An isoleucine on a helix of the NADH dehydrogenase delta subunit from Pseudomonadota lay at the centre of the site addressed by a 63-residue minibinder. Every structure and binding outcome described here was predicted by computation, and none was measured.

Target sequence: MMHARVAALAALALVAGCGLPPQGVTQQDIALYDAAAASLGCSMVTEPDYLAAEIQTGLERQQLLDITAYKLSSGGAVRLPDGGVKLTTGACA

Starting binder: SKEEIIKQIERALKKMMKVIKRFFRKVRRKKGDGEEVEKAKKKLKELMKKVYPWFVDMIKKLQ

Structure prediction before any mutation:
């Protein structure tokens, strides 16, 4: 019984990470993120990129990371070989 | 609307001031370590290069 509940929680976590918007992040927050990414040249690689996005959106670092993960899982971003991400949504499409 | 653009600029300025204060606090604490001070200056310079065009664009939307 306890093993079945642990497996169910793990399965829900995987499904929840597959295309679902981050908790506590609004569509306006995502639109601000998209605009910031476009302003940065549609990729975010370095610490100054993330700091610039924080400034432009007013969001906290964790919110930016959550949106990035959401976009990677939903096909709105791709990983770059250098460890960064390239955005493919909004003005970056 | 122009009111929303002004709010975005104000929010961005407040966040930028917090980031700059953190950089200056780091520089002050690293006094005597010239390499660490130069690293902090380089990061701040790169950050300003990335945010400046955005501020210009936002100000143009008010005109």
């Amino acid at each position: 019984m306890m093993h079945a509940r642990v497996a169910a929680l793990a399965a829900l976590a995987l499904v929840a990470g597959c295309g679902l918007p981050p908790q506590g992040v609004t569509q306006q927050d995502i639109a601000l993120y998209d605009a910031a990414a476009a302003s940065l040249g549609c990729s975010m690689v370095t610490e100054p990129d993330y700091l610039a996005a924080e400034i432009q959106t007013g969001l906290e670092r964790q919110q930016l990371l959550d949106i990035t993960a959401y976009k990677l899982s939903s096909g709105g971003a791709v990983r770059l070989p250098d460890g960064g991400v390239k955005l493919t949504t909004g003005a970056c499409a | 609307s122009k009111e929303e653009i002004i709010k975005q600029i104000e929010r961005a300025l407040k966040k930028m001031m917090k980031v700059i204060k953190r950089f200056f606090r780091k520089v002050r604490r690293k006094k005597g370590d010239g390499e660490e001070v130069e690293k902090a200056k380089k990061k701040l310079k790169e950050l300003m290069k990335k945010v400046y065009p955005w501020f210009v664009d936002m100000i143009k939307k008010l005109q």

That residue, the target's Ile55, was surrounded by Ala12, Lys15, Met16 and Val19 from the binder's first helix and Leu47, Val51 and Phe55 from its second. Each round made substitutions in the template, the best design up to that point, and was judged against it.

## Round 1

M16N, V19T, K42R and Q63N together were predicted to diminish binding sharply. No reliable pose emerged. Met16 and Val19 had both rested on the target's Ile55, so polar replacements probably suited that hydrophobic surface poorly. The other two positions had made no lasting contact.

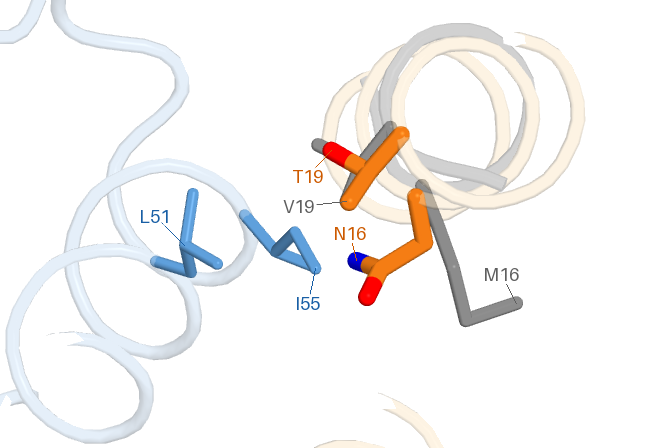
V19T and M16N overlaid on the earlier pose near Leu51 and Ile55, with old side chains gray, new ones orange and target residues blue. Only one of the repeated predictions is pictured each time, with dashes for its possible hydrogen bonds; the text follows the consensus of the predictions, so the two can differ.

## Round 2

R11K with M16L came out ahead in the prediction and became the template. Lys11 only grazed the target's Gly58, where arginine had packed, while Leu16 kept methionine's contact with Ile55. Leucine's lower flexibility may have helped, although the two substitutions were not separated.

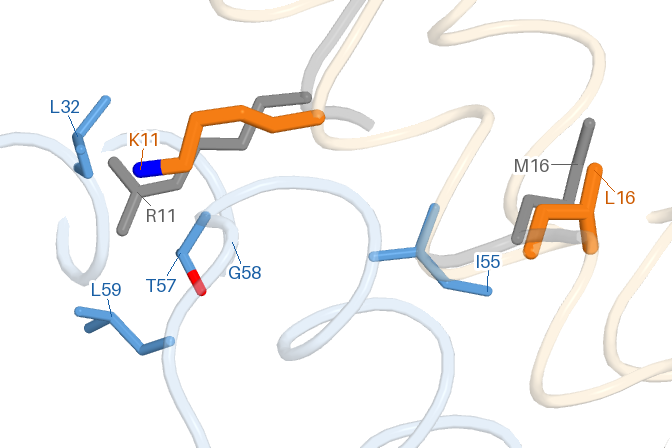
R11K and M16L near the target's Ile55 and Gly58.

## Round 3

With K15Y, L16W, V19W and R22W, computed binding went down. The binder adopted a different pose, in which Trp16 hydrogen-bonded to the target's Gln56 and the other new rings found no steady partner. Lys15's salt bridge to the target's Glu60 was lost, as was packing by these positions on Leu51 and Ile55.

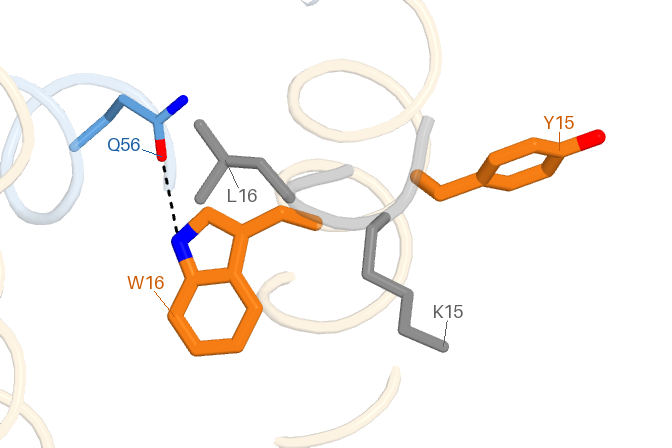
K15Y and L16W near the target's Gln56, with the old binder overlaid on the new pose.

## Round 4

K43E with V51Q was predicted to be harmless but no improvement, and was not retained. Glu43 packed against the target's Glu47 and Pro48. Gln51 preserved valine's contacts with Ala52 and Ile55 and, like the binder's Trp54, gained a hydrogen bond to Gln56. The extra contacts brought no evident net benefit.

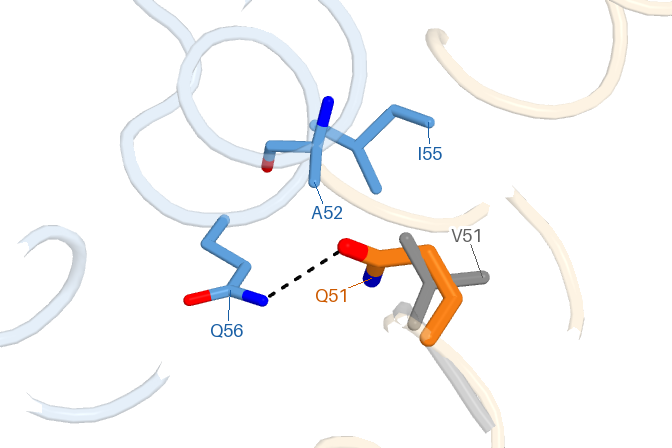
V51Q beside the target's Ala52, Ile55 and Gln56.

## Round 5

The combination of K15E, L16Y, E46P and K50F fell far behind in the prediction. No dependable pose was found. Lys15 and Lys50 had paired with the target's Glu60 and Asp49, respectively. Glutamate at 15 would invite repulsion, and proline at 46 could distort the second helix.

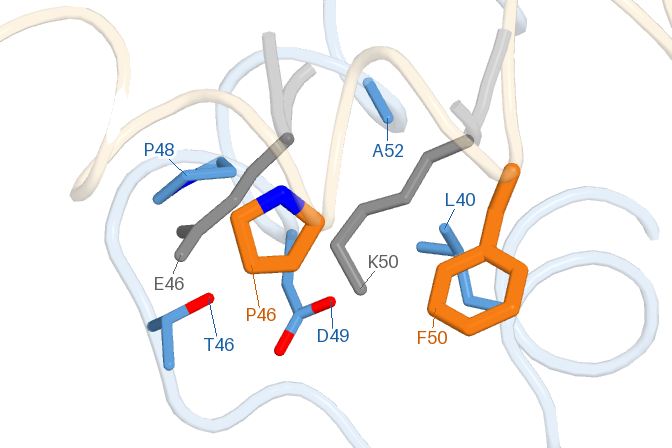
K50F and E46P overlaid on the earlier pose near the target's Leu40, Pro48 and Asp49.

## Round 6

K11R with A12R was predicted to bind much more weakly. Arg11 hardly reached Gly58, but Arg12 hydrogen-bonded to the target backbone from Ile55 to Thr57. Meanwhile, the binder's Gln8 lost its backbone hydrogen bond to Gln56, and its Glu46 approached the like-charged Asp49. Replacing a small alanine with arginine seems to have disturbed the surrounding fit.

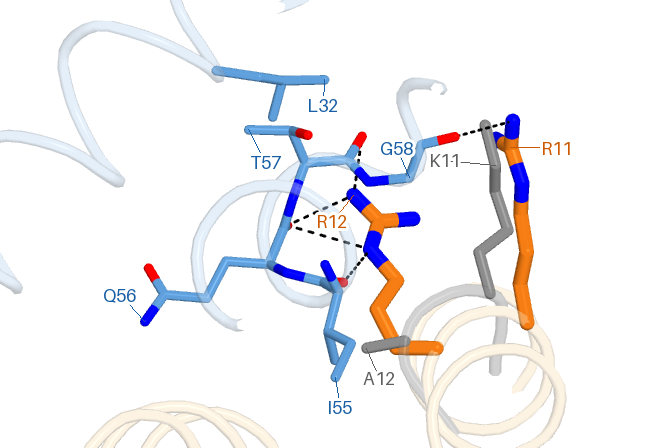
A12R and K11R near the target's Ile55, Gln56, Thr57 and Gly58.

## Round 7

Computed binding dropped steeply with A12S, K15Y, L16N and V51A. The complex had no trustworthy pose. All four original residues had touched the target's Ile55, so the loss plausibly reflected a thinner, more polar covering over it.

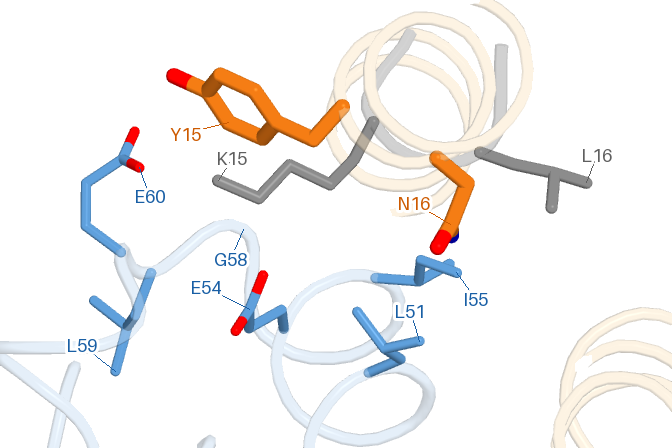
K15Y and L16N overlaid on the earlier pose near the target's Glu54, Ile55 and Glu60.

## Round 8

A12S with K43Q was predicted to be harmful. Ser12 still packed on the target's Ile55 and added hydrogen bonds to the backbone there and at Gln56, while Gln43 merely brushed Glu47 and Pro48. These contacts did not explain the decline, though burying a hydroxyl costs its interactions with water.

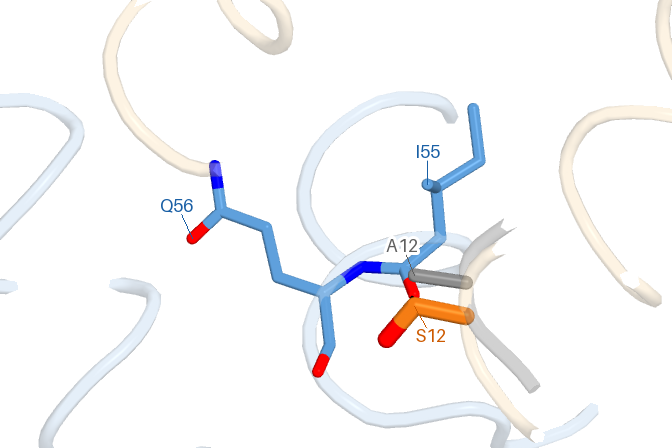
A12S beside the target's Ile55 and Gln56.

## Round 9

K11R with L47F was predicted to be very harmful. The binder found no convincing pose. Leu47 had fitted among the target's Leu51, Ala52 and Ile55, a space perhaps unsuited to a rigid ring. Arginine at 11 had been tolerated in the starting design, making phenylalanine the likelier cause.

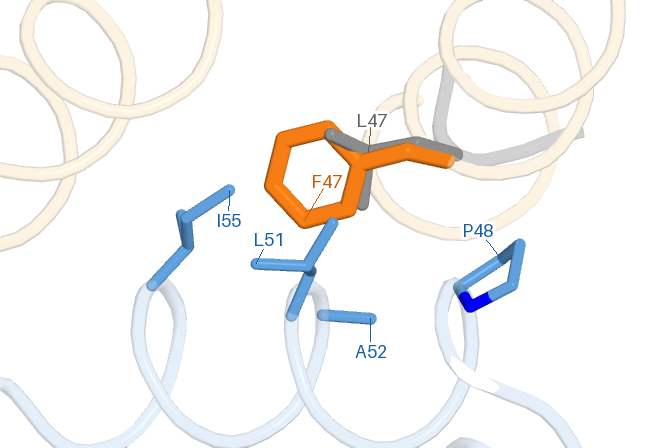
L47F overlaid on the earlier pose near the target's Leu51, Ala52 and Ile55.

## Round 10

K43E with K50I was predicted to boost binding, and both were carried forward. Glu43 again packed on the target's Glu47 and Pro48. Ile50 gave up lysine's salt bridge to Asp49 but stayed against Leu40, Pro48 and Ala52, a nonpolar patch that probably suited a branched hydrocarbon. K43E had brought no gain alongside V51Q, which pointed to Ile50 without isolating it.

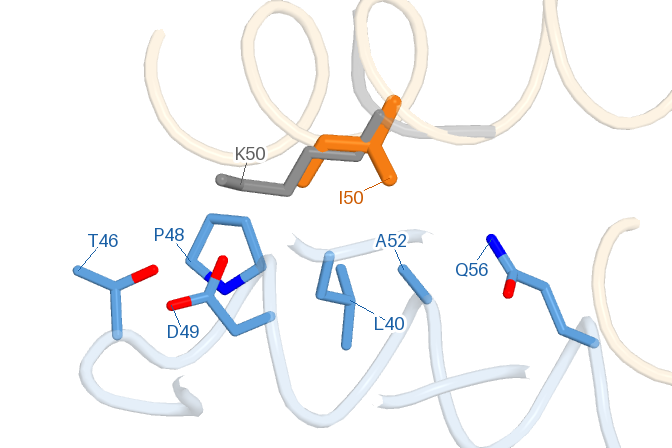
K50I near the target's Leu40, Pro48, Asp49 and Ala52.

## Round 11

A12I with L47W came out far behind in the prediction. No pose could be assigned with confidence. Both substitutions enlarged side chains that already touched the target's Ile55, and crowding may have kept the helices from settling.

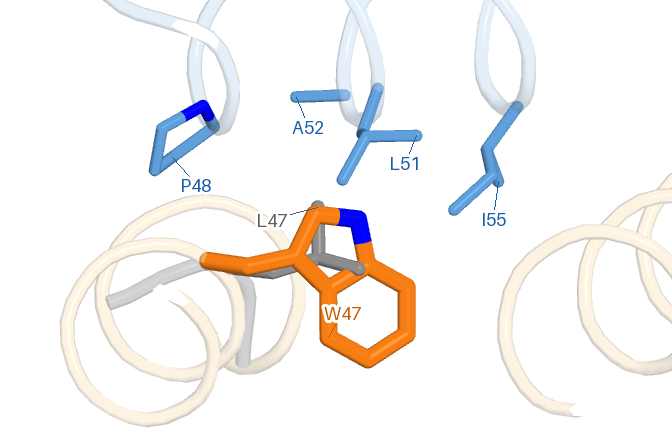
L47W near the target's Pro48, Leu51, Ala52 and Ile55.

## Round 12

Q8M, E43W, L47E and F55Y were together predicted to weaken binding greatly. A reliable pose was again absent. Methionine could not supply Gln8's hydrogen bond to the target backbone, and glutamate at 47 would put a charge against the target's Leu51 and Ile55, probably a costly mismatch.

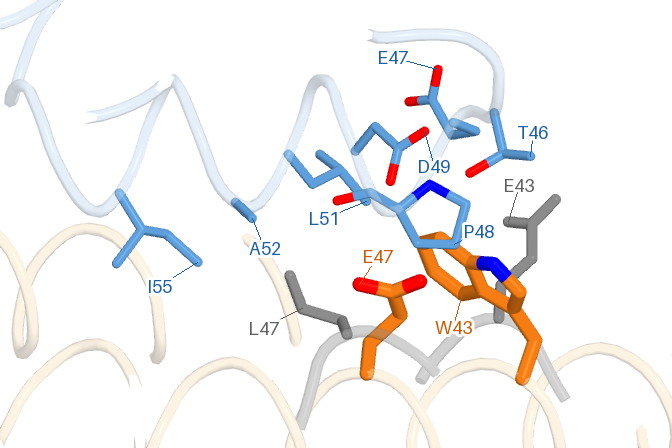
L47E and E43W overlaid on the earlier pose near the target's Glu47, Pro48, Leu51 and Ile55.

## Round 13

L47Y with V51T sent computed binding far down. The binder had no well-defined placement. Both substitutions brought hydroxyls to positions that had packed on the target's Ala52 and Ile55, and tyrosine added bulk that may not have fitted in place of leucine.

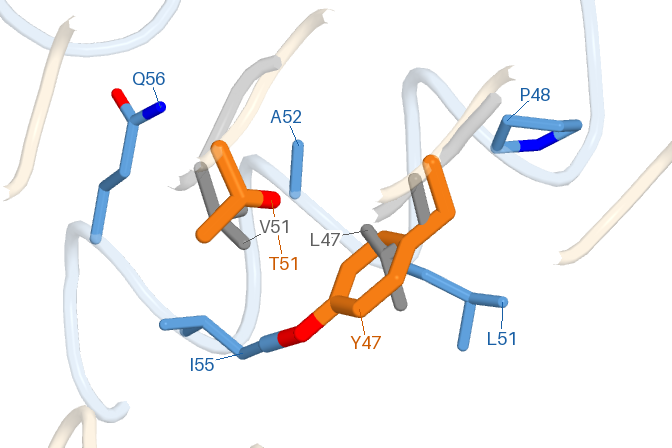
L47Y and V51T near the target's Leu51, Ala52 and Ile55.

## Round 14

I50W with F55V was predicted to bind far more weakly. Trp50 hydrogen-bonded to the target's Asp49 and still touched Leu40 and Ala52, but lost Pro48. Valine failed to maintain phenylalanine's contact with the target's Ile55. The new hydrogen bond apparently could not compensate for the lost packing.

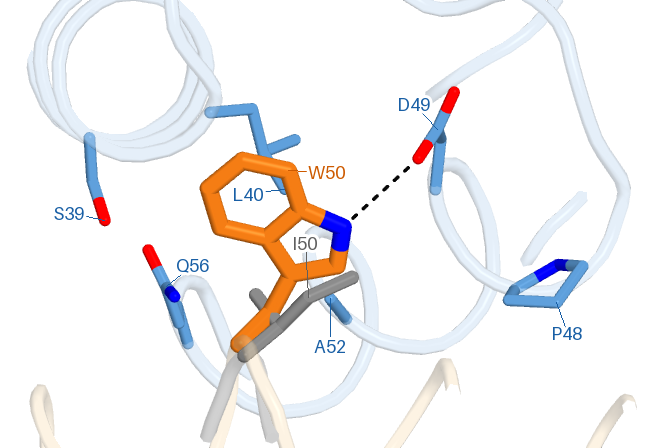
I50W near the target's Leu40, Pro48, Asp49 and Ala52.

## Round 15

K11G, L16F, I50L and F55I came out behind in the prediction. Phe16 and Leu50 kept their predecessors' partners, but binder positions 11 and 55 lost contact, and Glu43 no longer packed on the target's Glu47. Glycine may also have destabilized the first helix.

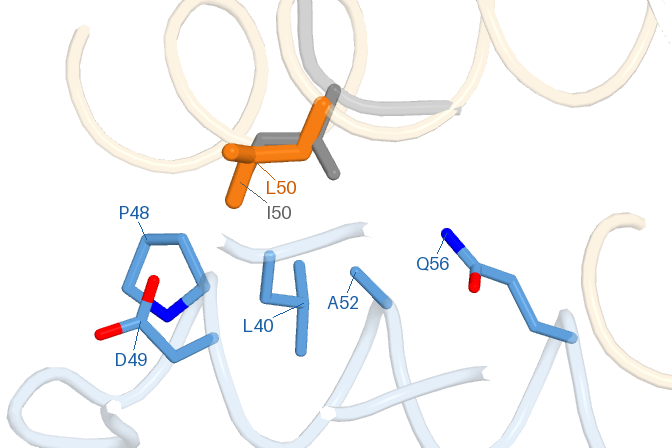
I50L near the target's Leu40, Pro48 and Ala52.

## Round 16

K15H with E46R was predicted to diminish binding. Arg46 packed on the target's Pro48 as glutamate had. His15 hydrogen-bonded to Glu54 and still touched Ile55, but lost the Glu60 salt bridge and the backbone hydrogen bond to Leu59. Shorter and mostly uncharged, histidine probably served this acidic edge less well than lysine.

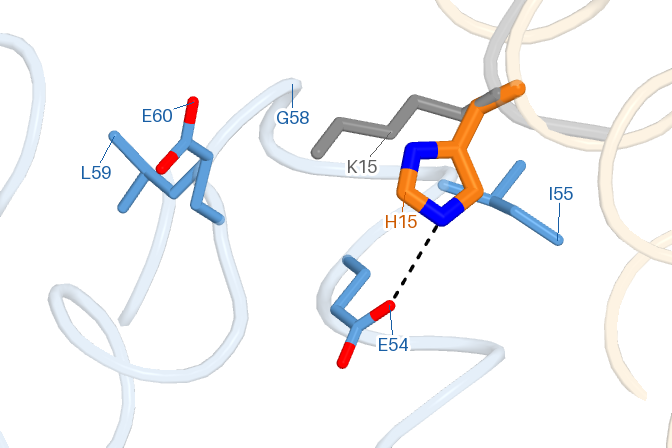
K15H near the target's Glu54, Ile55, Leu59 and Glu60.

## Round 17

With E43I and V51N, computed binding fell heavily. No credible pose remained. Glu43 had lain against the target's Glu47 and Pro48, and Val51 against Ala52 and Ile55. Asparagine, one carbon shorter than the glutamine tolerated earlier, may have held its amide against that nonpolar surface.

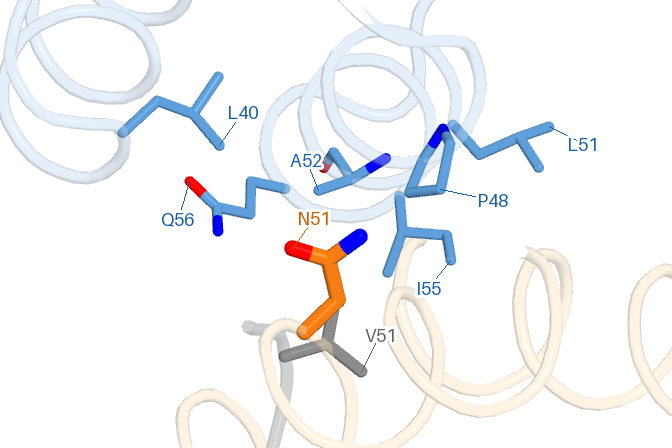
V51N overlaid on the earlier pose near the target's Ala52, Ile55 and Gln56.

## Round 18

K18R, F23Y, V27I and V51Q were predicted to bind more tightly as a set, and all were kept. Tyr23 packed on the target's Leu51, which phenylalanine had not steadily touched in the template. Gln51 retained valine's packing and, with Trp54, hydrogen-bonded to the target's Gln56. Lys15 traded its bonds to Leu59 and Glu60 for a salt bridge with Glu54. Arg18 and Ile27 made no steady contact. Since V51Q had brought no gain in round 4, the credit could not go to it alone.

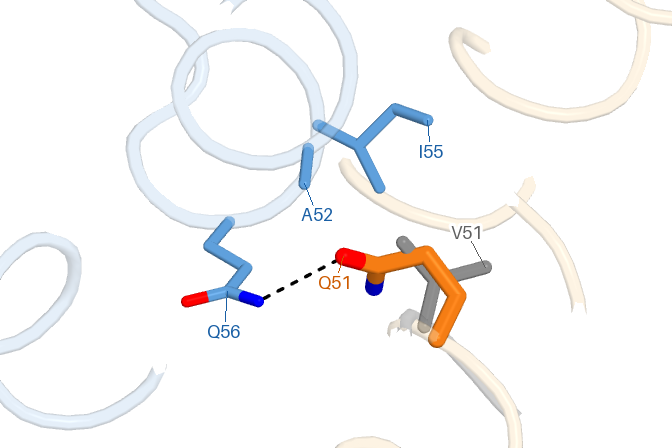
V51Q next to the target's Ala52, Ile55 and Gln56.

## What the predictions favored

The best design, from round 18, had a confidently modelled interface and came out far ahead of the start in the prediction. It carried R11K, M16L, K18R, F23Y, V27I, K43E, K50I and V51Q.

Final binder: SKEEIIKQIEKALKKLMRVIKRYFRKIRRKKGDGEEVEKAKKELKELMKIQYPWFVDMIKKLQ

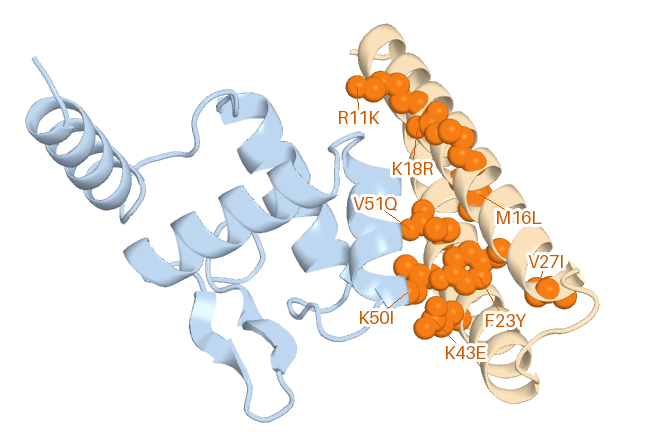
The final complex, with the target pale blue, the binder pale orange and side chains that differ from the start as orange spheres.

Although substitutions were always tested in groups, the predictions favored a close hydrophobic fit around the target's Leu51, Ala52 and Ile55. The binder supplied it with a small Ala12, aliphatic Leu16, Val19 and Leu47, and Tyr23 at the edge. Branched Ile50 covered the target's Leu40 and Pro48, with Glu43 and Glu46 also against that proline.

Polar groups were favored at the rim: a long, positive Lys15 by the target's acidic residues, and Gln8, Gln51 and Trp54 hydrogen-bonding to its Gln56.

The predictions argued against larger or polar residues at binder position 12, rings or asparagine at 16, rings or charge at 47, rings at 50, alanine or short polar residues at 51, and replacing Lys15 or Phe55. Added hydrogen bonds were, on their own, no guarantee of better computed binding.